Interviewer: This site on the Rho-binding antiterminator from Saccharospirillum sp. places acidic side chains beside exposed nonpolar ones. How does an 81-residue minibinder accommodate both?

Target: MAAYQILDCDLHDYLEIACMHRYDLLVELLSGEQFNARALTTYTAKGKGEYLVLEADAGQQEVRIDRLLAITPLNPKACFGRVTFKP

Starting binder: SSEARKREARQTLDAMRKLLVRQGERLLKKRSLKAYEEIMNRIEEFKEIVAYYRENVEDAEVLASIAEMEEFLDALFEALQ

Designer: Mostly through its first helix, where binder Arg22 and Arg26 form salt bridges, while Thr12, Ala15, Met16 and Leu19 surround target Met20. Every structure, gain, loss and neutral effect here is a computational estimate, not a measurement.

Interviewer: So if I introduce p.Thr12Val into the binder, does predicted binding go down?

Designer: No, it goes up sharply. Val12 keeps the contact with target Met20 and adds target Arg22, while binder Gln11 and Ala15 gain contacts with target Leu40 and Cys19, respectively. Replacing a hydroxyl with a methyl probably suits this nonpolar patch. This variant becomes the baseline.

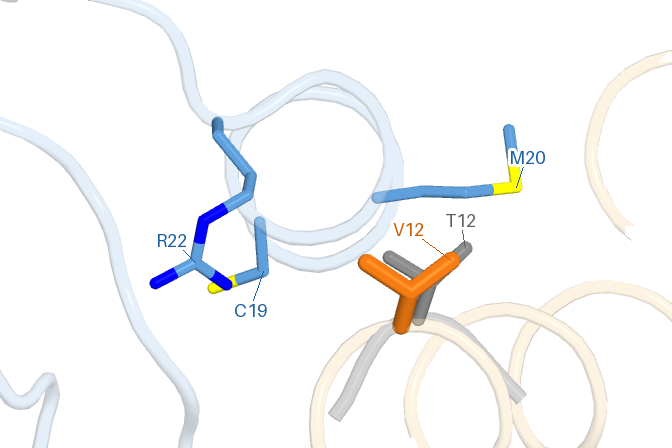
Binder p.Thr12Val, with the old side chain gray, the new one orange, and target Cys19, Met20 and Arg22 blue. In every panel, a dashed line is a polar contact in that particular model; a bond that most other predictions lack is treated as absent in the text.

Interviewer: What is the expected binding outcome of p.Met16Ile with p.Arg42His?

Designer: Probably improved binding, and both mutations join the baseline. Ile16 rests against target Met20, as methionine does. In the second helix, Arg42 only grazes target Tyr4 and Ile17, and histidine makes no consistent contact. Neither mutation can be credited separately.

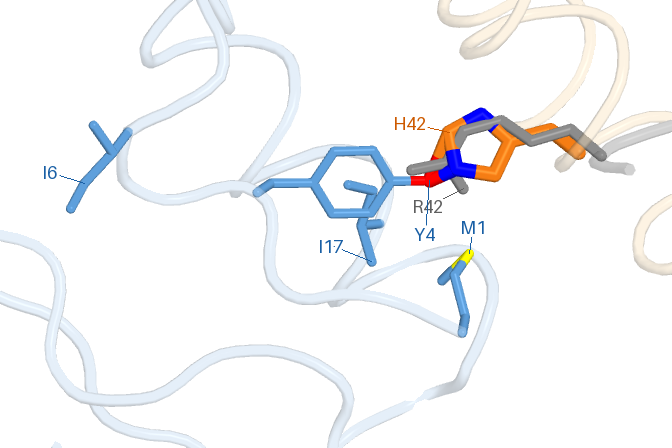
Binder p.Arg42His with target Tyr4 and Ile17.

Interviewer: Explain what p.Ile16Phe with p.Glu45Asp does to binding.

Designer: It leaves predicted binding about unchanged. Phe16 still meets target Met20, while the shorter Asp45 touches target His21 without glutamate's hydrogen bond. A new hydrogen bond from binder Gln23 to target Asp13 may compensate. The baseline stays.

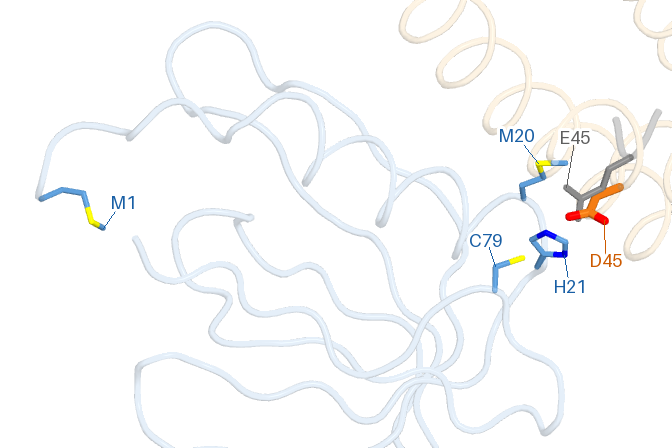
Binder p.Glu45Asp with target Met20, His21 and Cys79.

Interviewer: If I introduce p.Gln11Phe and p.Leu19Val, does predicted binding go down?

Designer: Yes, it drops steeply. In the baseline, Gln11 hydrogen-bonds to target Arg22, and Leu19 lies against target Asp13, Glu16, Ile17 and Met20. The variant has no reliable placement, so its contacts cannot explain the drop.

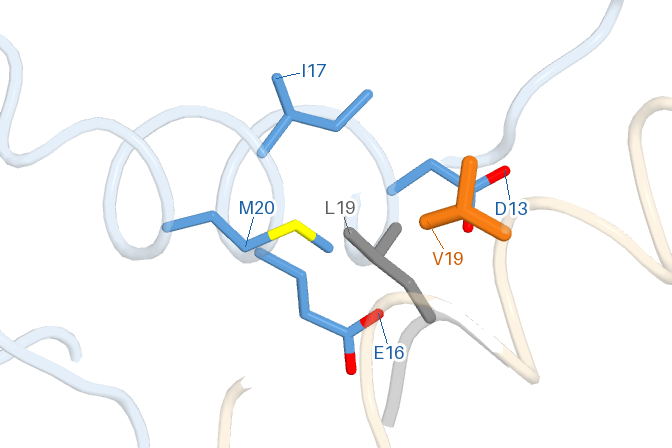
Binder p.Leu19Val with target Asp13, Glu16, Ile17 and Met20.

Interviewer: What is the expected outcome of p.Arg26Ile with p.Lys34Asp?

Designer: Probably greatly diminished binding, with no trustworthy bound arrangement. Isoleucine cannot reproduce Arg26's salt bridge to target Asp13. Lys34 has no consistent contact, but both mutations make the binder more negative, which may be unwelcome at an acidic site.

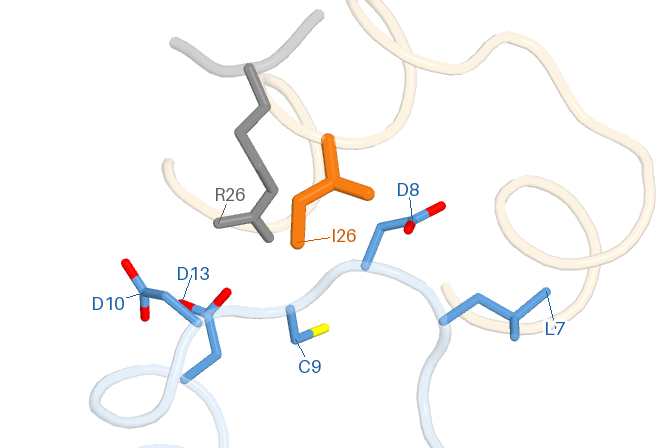
Binder p.Arg26Ile with target Asp8, Asp10 and Asp13.

Interviewer: Explain what p.Ser32Asp with p.Phe46Ala does.

Designer: It enhances predicted binding, and both enter the baseline. Loop position 32 has no lasting contact either way, and Ala46 only brushes target Met20, where phenylalanine packs. Binder Gln23 gains a hydrogen bond to target Asp13, and binder His42 meets target Ile17, though Gln11 and Leu19 of the binder lose some contacts. Removing the ring may let the helices resettle, but its effect is not isolated.

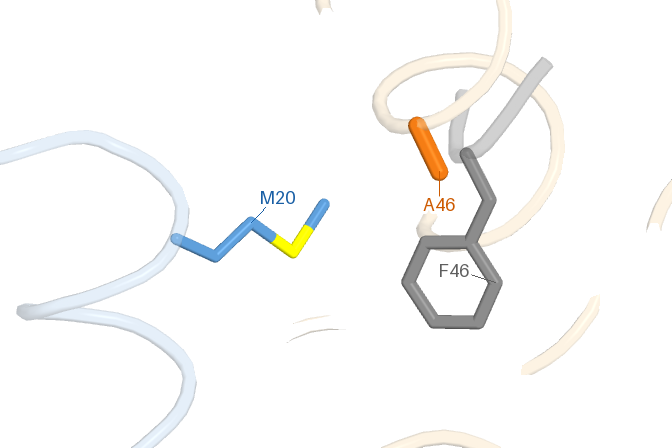
Binder p.Phe46Ala with target Met20.

Interviewer: With p.Leu19His and p.Gln23His, does modelled binding go down?

Designer: Yes, by a lot. His19 gains a hydrogen bond to target Glu16 but gives up leucine's contact with target Ile17. His23 touches target Cys9 instead of bonding to target Asp13. Binder Val12 also loses target Met20, and binder Glu8 its salt bridge to target Arg22, suggesting a disturbance along the helix.

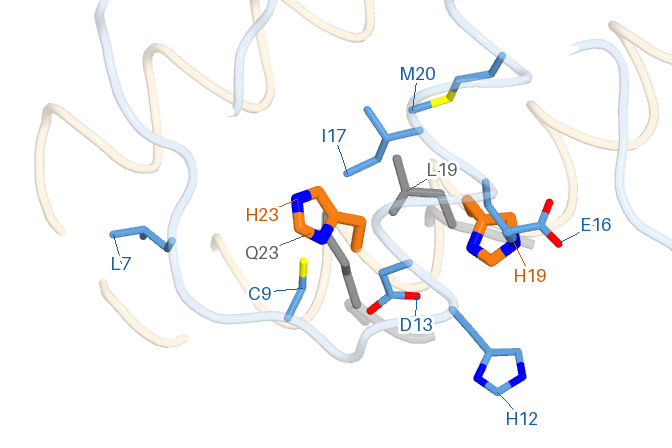
Binder p.Leu19His and p.Gln23His with target Cys9, Asp13, Glu16 and Ile17.

Interviewer: What should I expect from p.Gln11Phe with p.Arg22Ile?

Designer: Much weaker predicted binding, and no dependable placement. The mutations replace Gln11, which lies against target Leu40 and Thr41, and binder Arg22, which touches target His12 and pairs with target Asp13. Losing that charge may matter, but both variants containing Phe11 fare badly, so the cause is unresolved.

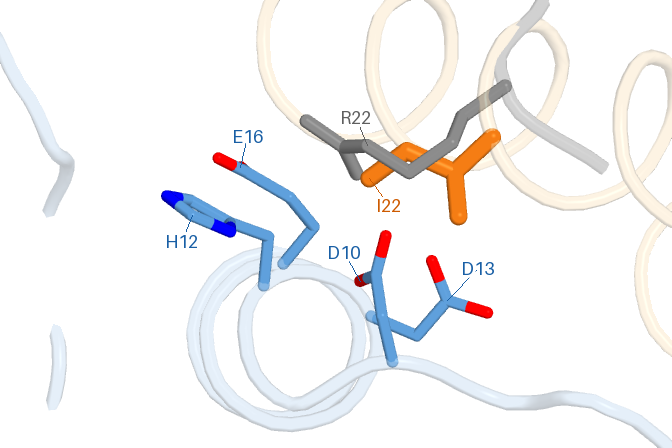
Binder p.Arg22Ile, laid onto the baseline's pose, with target His12, Asp13 and Glu16.

Interviewer: Explain what p.Ile49Leu does to binding.

Designer: It leaves computed binding essentially unchanged. In the second helix, isoleucine touches target Met20 and His21, whereas leucine keeps only Met20. The position seems to tolerate either shape, and the baseline retains isoleucine.

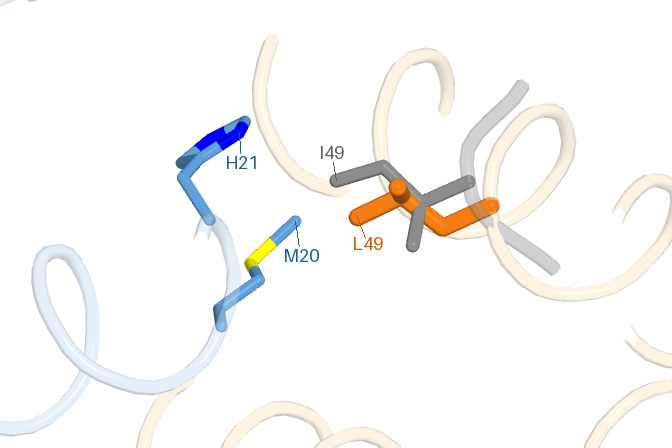
Binder p.Ile49Leu with target Met20 and His21.

Interviewer: So if I introduce p.Lys18Leu and p.Ile49Val, does predicted binding go down?

Designer: Yes, it drops. Leu18 still touches target Glu16 but cannot make lysine's hydrogen bonds to the backbone and side chain of target Thr42. The smaller Val49 scarcely reaches target Met20 and His21. Either loss could contribute.

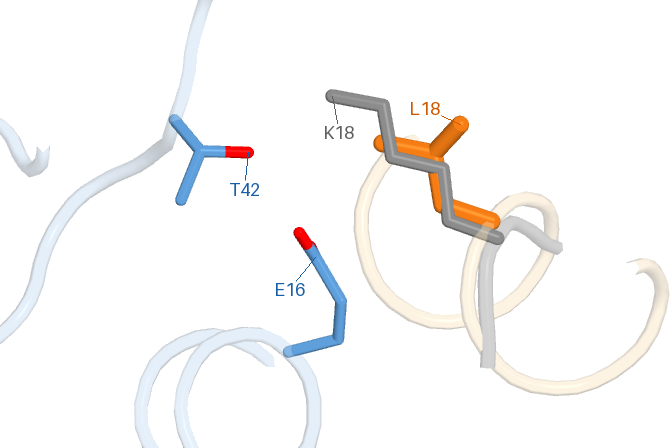
Binder p.Lys18Leu with target Glu16 and Thr42.

Interviewer: What is the expected outcome of p.Ala35Arg?

Designer: Probably unchanged binding, so the baseline stands. Ala35, in the second helix, has no regular partner, and arginine only skims target Asp10. A complementary charge apparently adds little without a firm contact.

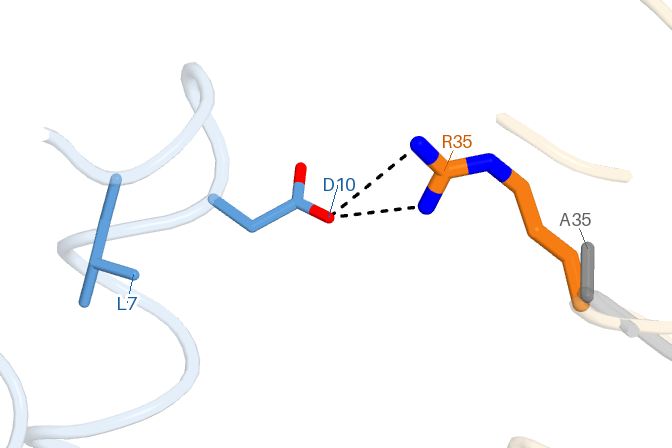
Binder p.Ala35Arg with target Leu7 and Asp10.

Interviewer: Explain what p.Val12Ile with p.Glu38Pro does.

Designer: It impairs predicted binding. Ile12 keeps target Arg22 but loses target Met20. Pro38 removes a negative charge near target Asp13, which might help, yet proline lacks the backbone hydrogen a helix uses for bonding. Poorer packing or a strained second helix could be responsible.

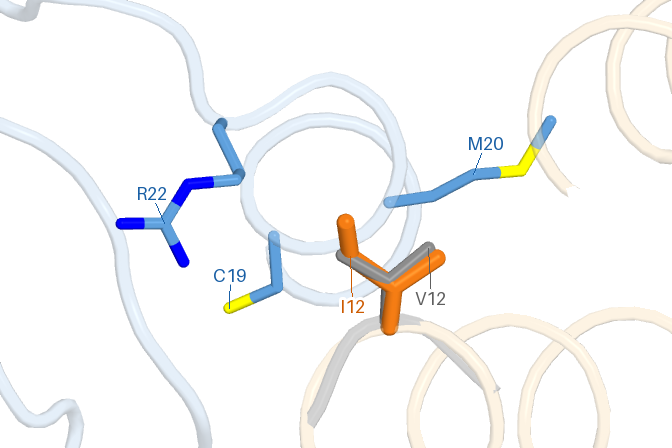
Binder p.Val12Ile with target Cys19, Met20 and Arg22.

Interviewer: Does predicted binding go down with p.Lys6Glu and p.Ala35Leu?

Designer: No, it holds roughly steady. Neither helical position makes a consistent target contact before or after, which probably explains the tolerance. Neither mutation is carried forward.

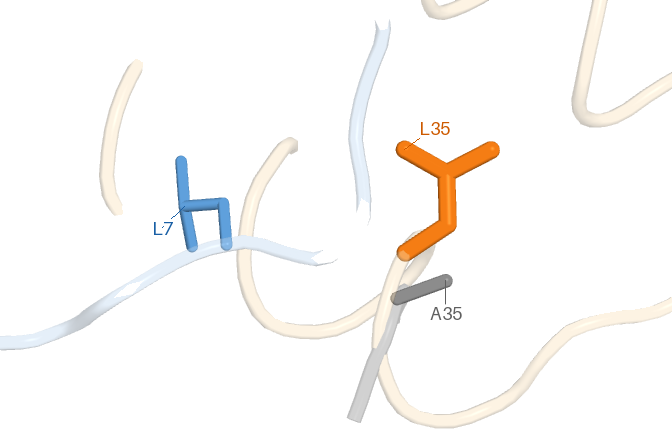
Binder p.Ala35Leu with target Leu7.

Interviewer: What is the expected binding outcome of p.Ala15Arg?

Designer: Probably severely diminished binding, with no credible docked structure. Alanine's methyl sits against target Cys19 and Met20, and I infer that a long, charged side chain has no room there.

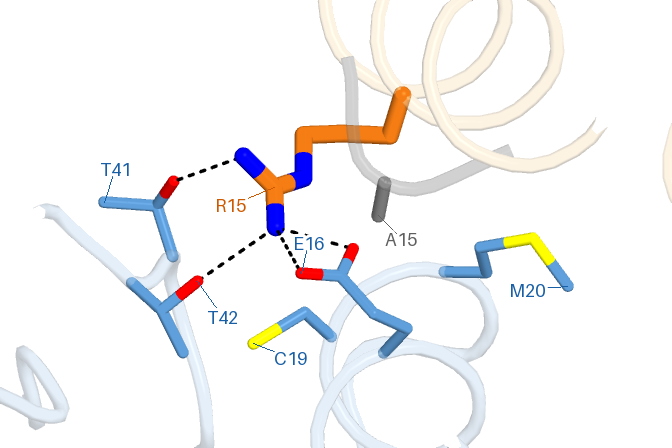
Binder p.Ala15Arg with target Glu16, Cys19 and Met20.

Interviewer: Explain what p.Ala15Leu does.

Designer: It strongly impairs modelled binding. Leu15 touches target Glu16 and Cys19 but loses Met20. Binder Val12 comes away from target Met20 and Arg22, and binder Gln11 from target Leu40. Even nonpolar bulk seems to wedge this stretch of helix off the surface.

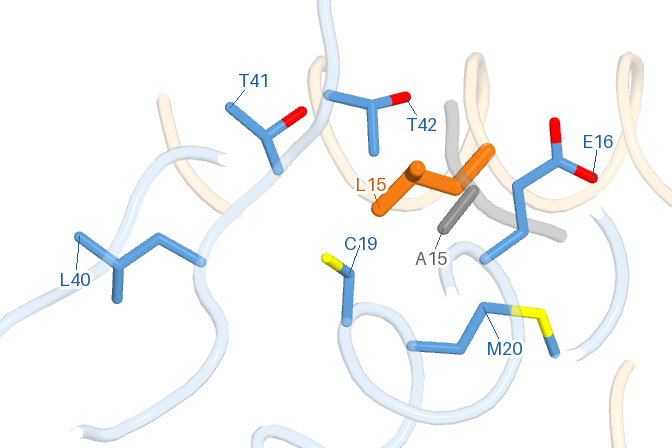
Binder p.Ala15Leu with target Glu16, Cys19, Met20 and Leu40.

Interviewer: If I introduce p.Val12Thr and p.Ala15Asn, does predicted binding go down?

Designer: Yes, it falls. Asn15 hydrogen-bonds to target Thr41 and the backbone of target Cys19 and Leu40, but loses target Met20. Thr12 only grazes target Met20 and Arg22. The added bonds apparently do not repay the lost packing, though reverting Val12 could explain the decline alone.

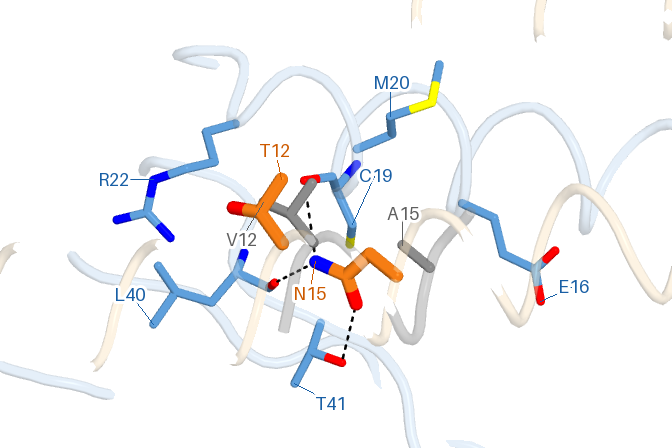
Binder p.Ala15Asn and p.Val12Thr with target Cys19, Met20, Arg22, Leu40 and Thr41.

Interviewer: What is the expected outcome of p.Leu19Tyr?

Designer: Probably much weaker binding. Tyr19 keeps leucine's contacts with target Asp13 and Ile17 and adds Met20. Binder Gln11 loses target Thr41 but gains a hydrogen bond to target Arg22. The ring may fit poorly, but these contacts do not explain so large a drop.

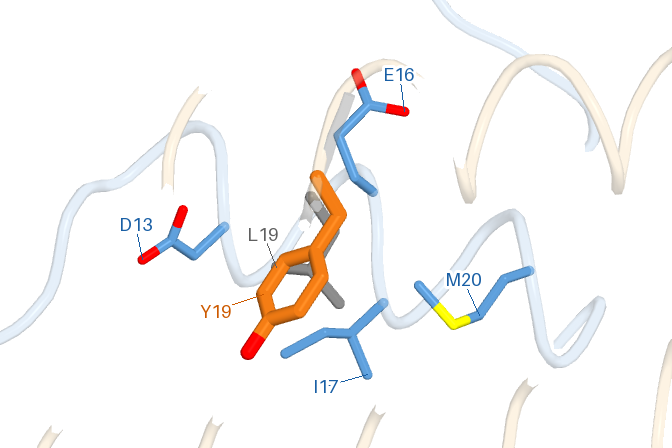
Binder p.Leu19Tyr with target Asp13, Ile17 and Met20.

Interviewer: Explain what p.Glu45Gln does to binding.

Designer: It leaves predicted binding about the same. Both side chains touch and hydrogen-bond to target His21, so the charge appears dispensable. The baseline keeps glutamate.

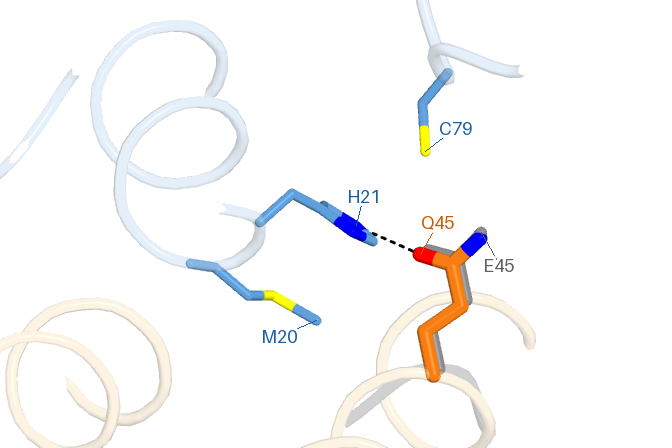
Binder p.Glu45Gln with target Met20, His21 and Cys79.

Interviewer: Which design comes out best overall?

Designer: The one carrying p.Thr12Val, p.Met16Ile, p.Ser32Asp, p.Arg42His and p.Phe46Ala. It is predicted to bind far better than the start, with a confidently modelled interface.

Its sequence: SSEARKREARQVLDAIRKLLVRQGERLLKKRDLKAYEEIMNHIEEAKEIVAYYRENVEDAEVLASIAEMEEFLDALFEALQ

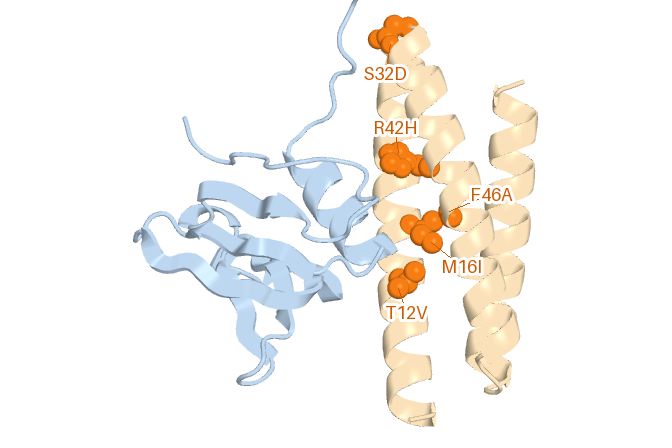
The whole final complex, with the target pale blue, the binder pale orange, and side chains that differ from the start as orange spheres.

Interviewer: What does this target want from a binder?

Designer: The predictions favor compact nonpolar side chains on the first helix around target Met20. Val12 and a small Ala15 have the clearest support, with Ile16 alongside and Leu19 against target Asp13 and Ile17.

They also favor keeping the polar contacts, though that evidence comes from paired mutations: positive binder Arg22 and Arg26 and hydrogen-bonding Gln23 at target Asp13, and binder Lys18 at target Thr42. The second helix is more forgiving, accepting glutamate or glutamine at 45 and isoleucine or leucine at 49.

They disfavor bulk at binder position 15, tyrosine at 19 and a return to threonine at 12. Less certainly, they count against other replacements of Leu19, phenylalanine at 11, proline within the second helix, and removing positive charges that face the target's acidic patch.